Target, a bacterial DUF1737 domain-containing protein (its residues carry no prefix): MSSKLNYKIITAIGEENNQNNNAFEKLENMVSVYLNEGWRPVGGVSVSSVVGPKTTGSTKDTWFTRATQAIVRETNE

Starting antibody Fv (heavy chain H:, light chain L:, each numbered sequentially): VH: QVQLQESGPGLVKPSETLSLTCAVSGYSITRYAQLGWIRQPPGKGLEWIGSILYNGAAYYNPSLKSRVTISVDTSKNQFSLKLSSVTAADTAVYYCAGTSALNPESSNWGQGTLVTVSS VL: QSVLTQPPSVSAAPGQKVTISCSGSSSSSGFLFVSWYQQLPGTAPKRLIYDNNKRPSGIPDRFSGSKSGTSATLGITGLQTGDEADYYCGTGGDSFSEVFGGGTKLEIK

A model of the two together, with the target as the first chain:
């Protein structure tokens, strides 16, 4: 009989200039579901930006935000 | 066991709205990290349509965004897809899917339902 | 654009090893975590690999995944006739992918 620590990294990706595709809102919603299942965050949110391919019909690059949160949960076996 | 089951009309007329429901049994949809819809035209590849969380936050494939709505009904343990103004190009097998927050390594898919767009 | 490129088909004999590639564009914003899916004829896709190289419970270790830059690879060893299927790479989503490759048909000859 032992307890087990479970570790997971949650990542959300969104467009930097699109309120309807917001990485932070996505991550917040996703993490909240995990918190309700007994997971707890470990450390702060890690954020990075990446440039993505131009959208069809556009000459501008699209910037994306990648937001990441580590979470843990102890389970009994 | 956890099951996801698509339901809805198998035939939709052009210009009308395709409407599907995914019923989840054996598990509460409030425990899924994400829920969503994927489609596959006959003989072709997979295309993500959109995803939703139990609180109603939804995210859509940009190529479909103007025509698609995904919604959730937690009281019925169901979520749904509406795709408006359909054409023959929307003929596909439609799958619902999700990943549990309790067991994040698992991914559940429905068996899929063929929707044909034809007059 | 953000299309994931896969070979249309690969073939090998039973017992052999095969690899299936998945390439993103040079600026693949969603190519952080890659999943691999198996679709047996007439069935729904099944996730074989998540987070680039992790196997869900119940997936045998003869299935493996790797990723380097914008390129990912599914490896299958000890091929069995039951492995004949379409294989898709996908990325961009936590529970299921938001972008899929075009698929690779694996033929066992």
């Amino acid at each position: 009989m032992s307890s087990k620590l479970n570790y997971k990294i949650i990542t959300a990706i969104g467009e930097e200039n699109n309120q309807n595709n917001n990485a932070f809102e996505k991550l917040e919603n996703m993490v909240s579901v995990y918190l309700n299942e007994g997971w707890r965050p470990v450390g702060g949110v890690s954020v990075s930006s990446v440039v993505g391919p131009k959208t069809t019909g556009s000459t501008k690059d699209t910037w994306f935000t990648r937001a990441t949160q580590a979470i843990v949960r102890e389970t009994n076996e | 066991q956890v099951q996801l089951q698509e339901s809805g009309p198998g035939l939709v007329k052009p210009s009308e709205t395709l409407s599907l429901t995914c019923a989840v049994s054996g598990y509460s949809i409030t425990r899924y990290a994400q829920l969503g819809w994927i489609r596959q035209p006959p003989g072709k590849g997979l295309e993500w349509i959109g995803s939703i969380l139990y609180n109603g936050a939804a995210y859509y494939n940009p190529s479909l965004k103007s025509r698609v709505t995904i919604s959730v009904d937690t009281s019925k343990n169901q979520f749904s897809l509406k795709l408006s103004s359909v054409t023959a190009a929307d003929t596909a097998v439609y799958y619902c899917a999700g990943t549990s927050a309790l067991n994040p390594e698992s991914s559940n898919w429905g068996q899929g339902t063929l929707v044909t767009v034809s007059s | 654009q953000s299309v994931l490129t896969q070979p249309p088909s690969v073939s090998a004999a039973p017992g052999q090893k095969v690899t299936i590639s998945c390439s993103g564009s040079s600026s693949s914003s969603g190519f952080l975590f890659v999943s691999w899916y198996q679709q047996l004829p007439g069935t729904a896709p099944k996730r074989l690999i998540y987070d680039n190289n992790k196997r869900p419970s119940g997936i045998p270790d003869r299935f493996s995944g790797s990723k380097s830059g914008t390129s990912a690879t599914l490896g299958i060893t000890g091929l069995q006739t039951g492995d004949e299927a379409d294989y898709y790479c996908g990325t961009g989503g936590d529970s299921f992918s938001e972008v899929f490759g075009g698929g690779t048909k694996l033929e066992i000859k």

All structures and effects on binding described here are computed predictions, not laboratory measurements.

## Variant 1

Problem: What does H:L102T, in CDR-H3, do to the starting design?

Solution: Predicted affinity increases. Threonine keeps leucine's backbone hydrogen bond to R73 and adds a hydrogen bond to E37 on the target helix. A hydroxyl probably suits this charged neighborhood better than a hydrocarbon. This variant becomes the working design.

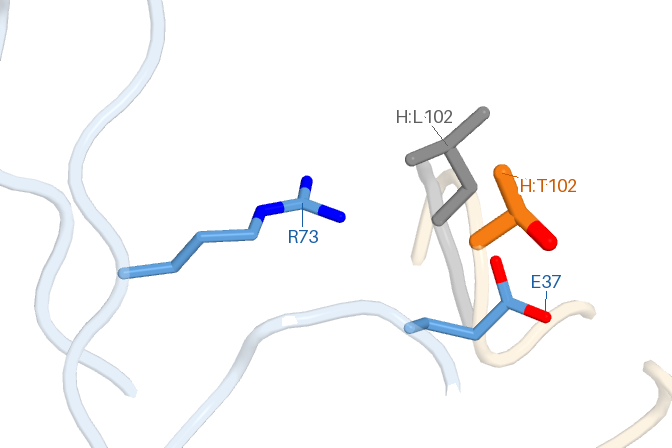
H:L102T beside E37 and R73, with the old side chain gray, the new one orange and target residues blue. Here and below, any dashes link polar atoms that lie close in one sampled model; the discussion ignores those that don't recur across predictions.

## Variant 2

Problem: How does L:S29N, in CDR-L1, compare with the working design?

Solution: The modelled interaction is essentially unchanged. Serine's backbone hydrogen bond to R66 gives way to asparagine's contact with V50, apparently an even trade. The edit is not kept.

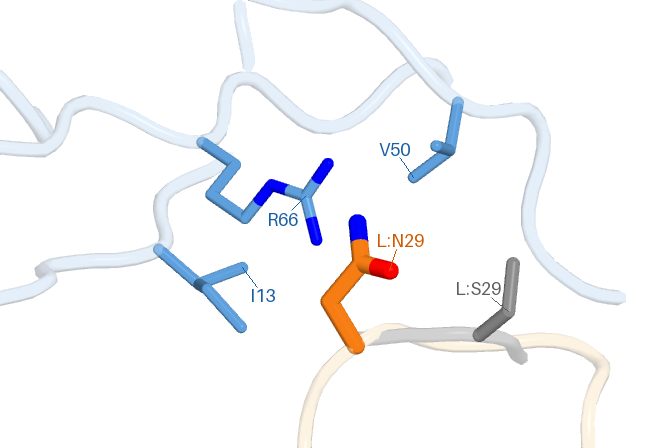
L:S29N with I13, V50 and R66.

## Variant 3

Problem: What follows from H:L53D, in CDR-H2?

Solution: The modelled interface deteriorates sharply, so leucine stays. It rests against N29 and M30 on the helix, whereas the variant cannot be placed reliably. Burying a carboxylate beside methionine is a plausible cost.

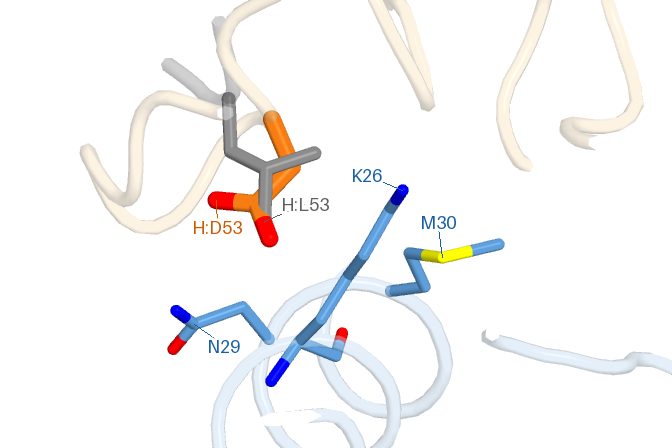
H:L53D laid onto the earlier pose, with K26, N29 and M30.

## Variant 4

Problem: How do H:Y59K in CDR-H2 and L:G30K in CDR-L1 fare together?

Solution: The calculation strongly disfavors them, and both are dropped. H:Y59 lies against K26, and L:G30 grazes I13 and R66. No dependable pose emerges with the lysines. Repulsion from K26 or R66 is possible, but neither edit can be blamed alone.

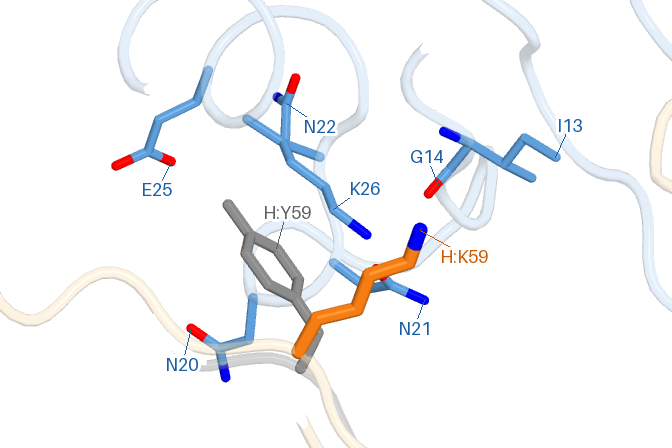
H:Y59K laid onto the earlier pose, with target residues including N22, E25 and K26.

## Variant 5

Problem: What is the effect of exchanging rings in CDR-H2 with H:Y54H?

Solution: Predicted affinity decreases, and the edit is set aside. Tyrosine leans on V33. The more polar histidine may suit that surface less, but the variant's placement is too uncertain to tell.

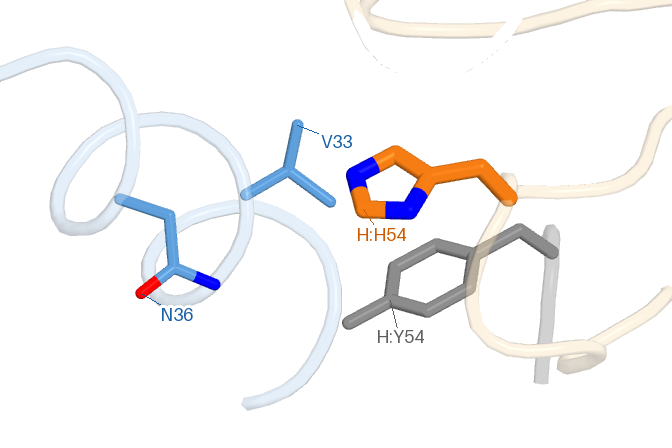
H:Y54H with V33 and N36.

## Variant 6

Problem: What happens with H:T30Q in CDR-H1 plus H:S100T in CDR-H3?

Solution: The pair is computed to be unfavorable and is not kept. The original residues only brush V33 and Y34, respectively. Both replacements are larger, but without a reliable pose the contacts offer no explanation.

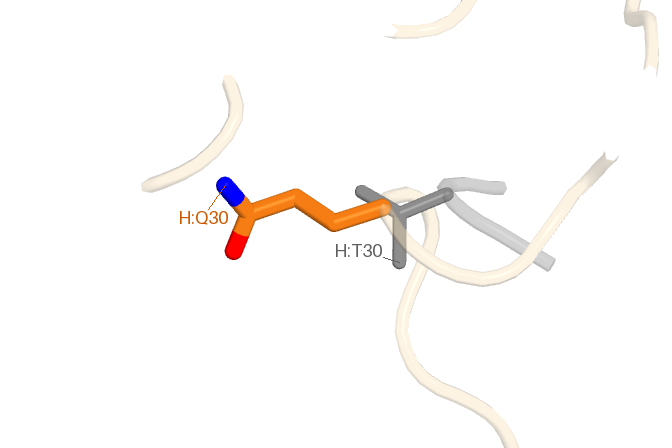
H:T30Q, with no target residue close enough to draw.

## Variant 7

Problem: How does the design respond to H:R31K in CDR-H1 with H:Y54S in CDR-H2?

Solution: The modelled interaction gets stronger, and both edits join the working design. Lysine still touches E37 but lacks arginine's salt bridge, and serine scarcely reaches V33. H:T102 trades its hydrogen bond to E37 for packing, while L:F33 loses contact with T11. These changes, mostly losses, do not explain the gain, and neither edit is tested alone. Evidently H:Y54 is dispensable in this combination.

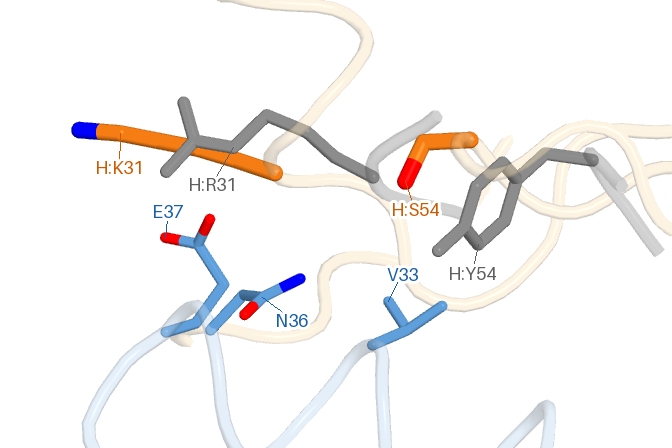
H:R31K and H:Y54S with V33, N36 and E37.

## Variant 8

Problem: Does L:D51M, in CDR-L2, change the prediction?

Solution: Predicted affinity decreases greatly, so aspartate stays. It makes only glancing contact with K8, yet the methionine variant has no trustworthy pose. A negative charge near that lysine may matter even without close packing.

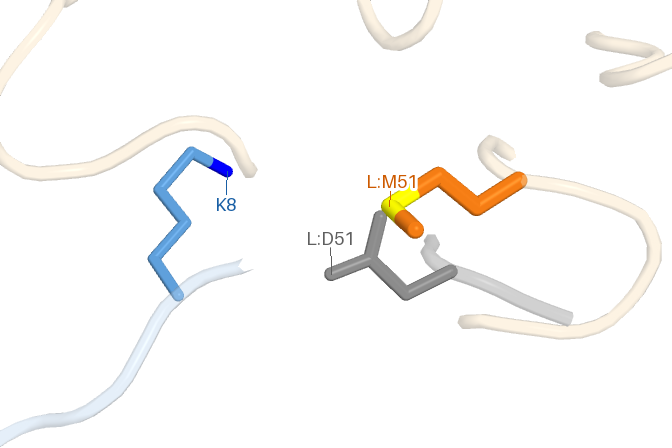
L:D51M with K8.

## Variant 9

Problem: What does H:A101W do in CDR-H3?

Solution: It is computed to be highly unfavorable and is discarded. Alanine nestles against Y34 and E37, with a backbone hydrogen bond to W39. The variant finds no convincing placement, probably because tryptophan is too large for this space.

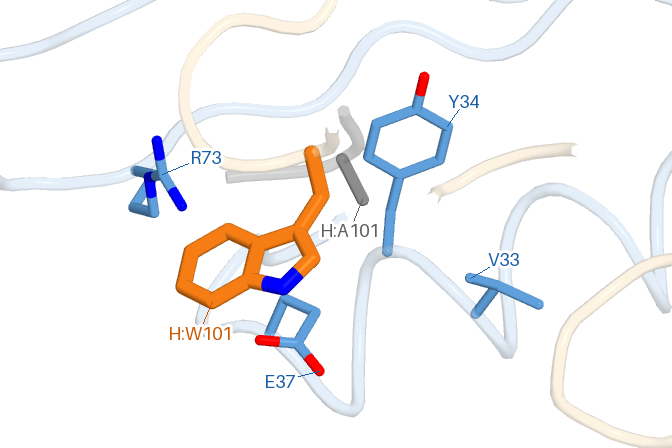
H:A101W with V33, Y34, E37 and R73.

## Variant 10

Problem: What comes of replacing a hydroxyl with a methyl through H:T30V, in CDR-H1?

Solution: Predicted affinity stays about level, and threonine is retained. Either residue just skims E37, and H:T102 loses its packing there at no evident cost. The H:T30 hydroxyl seems to contribute little.

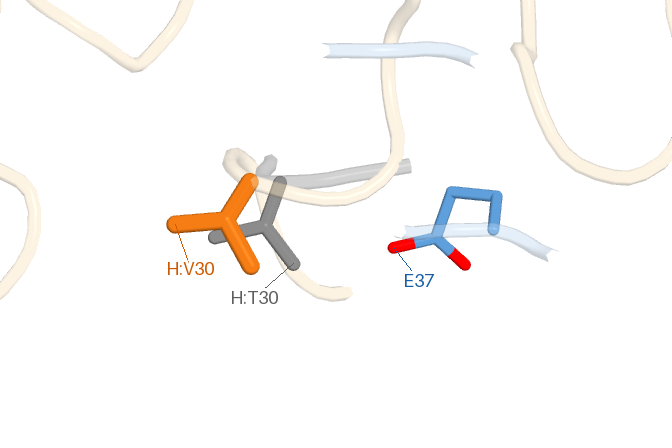
H:T30V with E37.

## Variant 11

Problem: How does L:G93V, in CDR-L3, fare?

Solution: The modelled interface improves greatly, and the edit enters the working design. Glycine has no consistent target contact, whereas valine meets I13 on a target strand. Neighboring L:D94 gains packing against T11 and A12 while losing its salt bridge to K8, and H:Q34 reaches M30. The packing of H:T102 against E37 and of L:L32 against T11 is lost. Valine probably helps by covering a hydrophobic side chain, and perhaps by stiffening the loop.

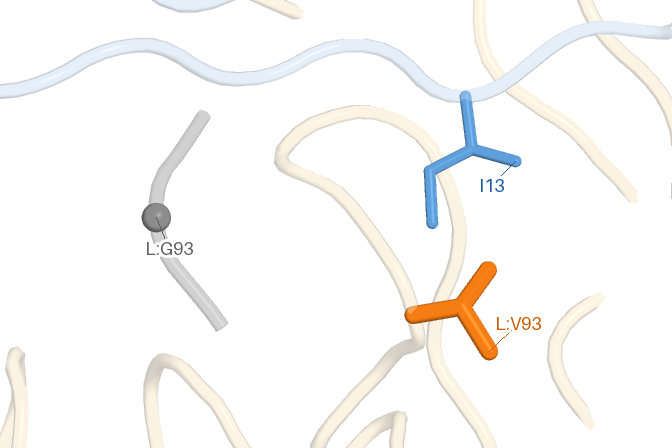
L:G93V with I13, the old binder laid onto the new pose.

## Variant 12

Problem: What results from L:S29T in CDR-L1 together with L:D94S in CDR-L3?

Solution: The modelled interaction gets weaker, and neither edit is kept. L:D94 lies along T11, A12 and I13, hydrogen-bonds to the I13 backbone and forms a salt bridge with K26. In a shifted pose, serine instead touches I10 and bonds to the T11 backbone. L:S95 loses its hydrogen bonds to T11, and L:T29 lacks the faint R66 contact of L:S29. New packing elsewhere apparently fails to repay the lost polar bonds, though the edits are not separated.

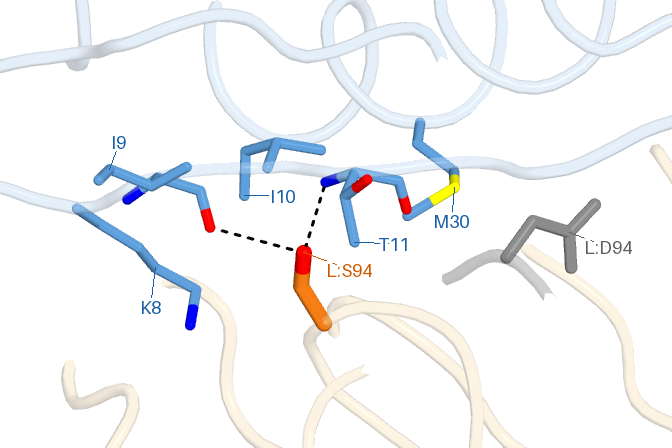
L:D94S with K8, I9, I10, T11 and M30, the old binder laid onto the new pose.

## Variant 13

Problem: What does adding a hydroxyl through L:F96Y, in CDR-L3, do?

Solution: It is disfavored by the calculation, so phenylalanine stays. Both rings sit against A12, K26 and M30. Tyrosine adds a hydrogen bond to the K26 backbone, and H:T102 gains packing with R73, so the contacts alone do not explain the decline. Stripping water from the hydroxyl may cost more than its bond returns.

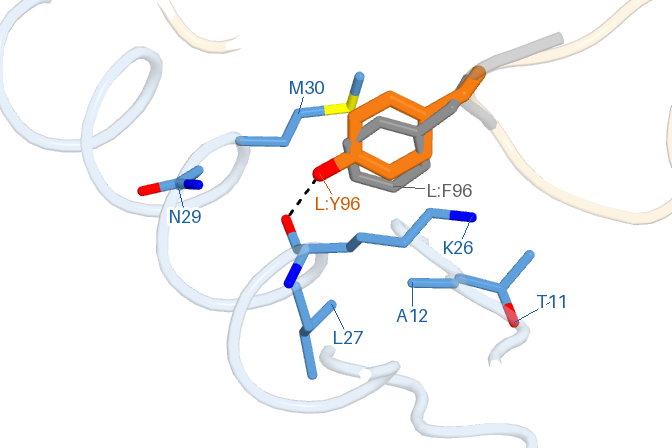
L:F96Y with target residues including A12, K26 and M30.

## Variant 14

Problem: How do L:L32I in CDR-L1 and L:S95G in CDR-L3 compare with the working design?

Solution: The modelled interface deteriorates severely, and both are dropped. Isoleucine, like leucine, makes only marginal contacts, while glycine loses serine's hydrogen bonds to the T11 backbone. The pose moves, and although L:V93 reaches M30, H:Q34, H:A101 and H:P104 lose contacts. A loosened CDR-L3 is a likely cause, but L:L32I may contribute.

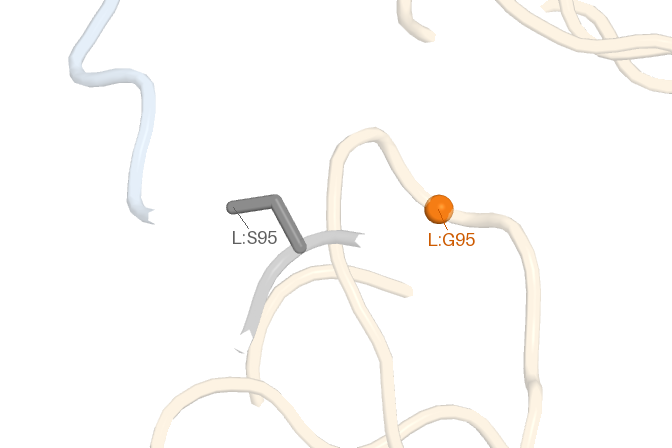
L:S95G, the old binder laid onto the new pose, with no target residue close enough to draw.

## Variant 15

Problem: What is the outcome of H:S100A in CDR-H3 with L:S95E in CDR-L3?

Solution: Predicted affinity decreases, and the working design stands. Alanine loses serine's light touch on Y34. Glutamate keeps the backbone pairing with T11, contacts I10 and forms a salt bridge with K8, but lacks the serine side chain's bond to the T11 backbone. Either missing hydroxyl could be responsible.

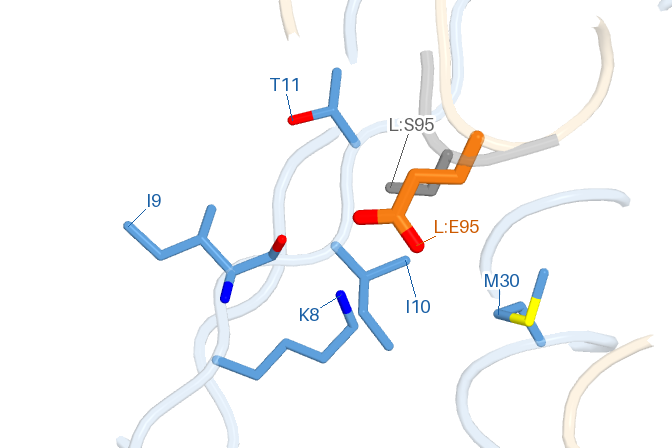
L:S95E with K8, I9, I10, T11 and M30.

## What the predictions favor

The best design overall carries H:R31K, H:Y54S, H:L102T and L:G93V: VH: QVQLQESGPGLVKPSETLSLTCAVSGYSITKYAQLGWIRQPPGKGLEWIGSILSNGAAYYNPSLKSRVTISVDTSKNQFSLKLSSVTAADTAVYYCAGTSATNPESSNWGQGTLVTVSS VL: QSVLTQPPSVSAAPGQKVTISCSGSSSSSGFLFVSWYQQLPGTAPKRLIYDNNKRPSGIPDRFSGSKSGTSATLGITGLQTGDEADYYCGTGVDSFSEVFGGGTKLEIK

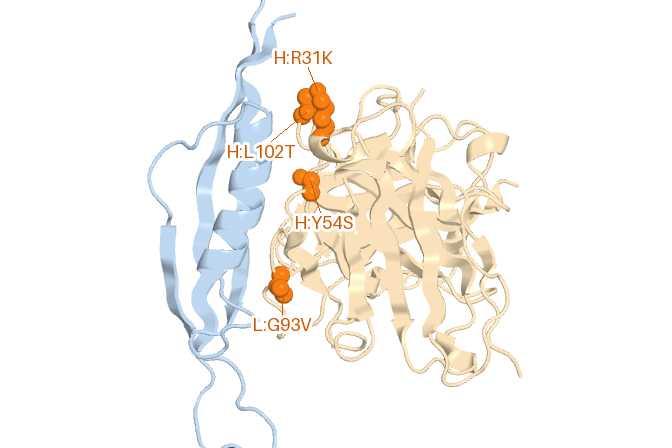
The final complex, with the target pale blue, the binder pale orange and side chains that differ from the start as orange spheres.

This design is computed to be far more favorable than the start, with moderate confidence in its interface.

Where the target's strand meets its helix, the predictions favor a CDR-L3 that combines hydrophobic packing with bonds to the target backbone. Nonpolar L:V93 covers I13, and L:F96 meets A12, K26 and M30. Between them, acidic L:D94 pairs with K26, and small, polar L:S95 bonds to T11.

Along the helix, they favor hydrophobic H:L53 at N29 and M30, aromatic H:Y59 at K26, small H:A101 at Y34 and hydroxyl-bearing H:T102 at E37. H:P104, never varied, rests against K8 and W39, and acidic L:D51 is preferred to methionine near K8.

The predictions argue against a negative charge at H:L53, great bulk at H:A101 and a hydroxyl on L:F96. Less certainly, since these edits come in pairs, they also discourage lysines facing K26 or R66 and replacement of L:D94 or L:S95.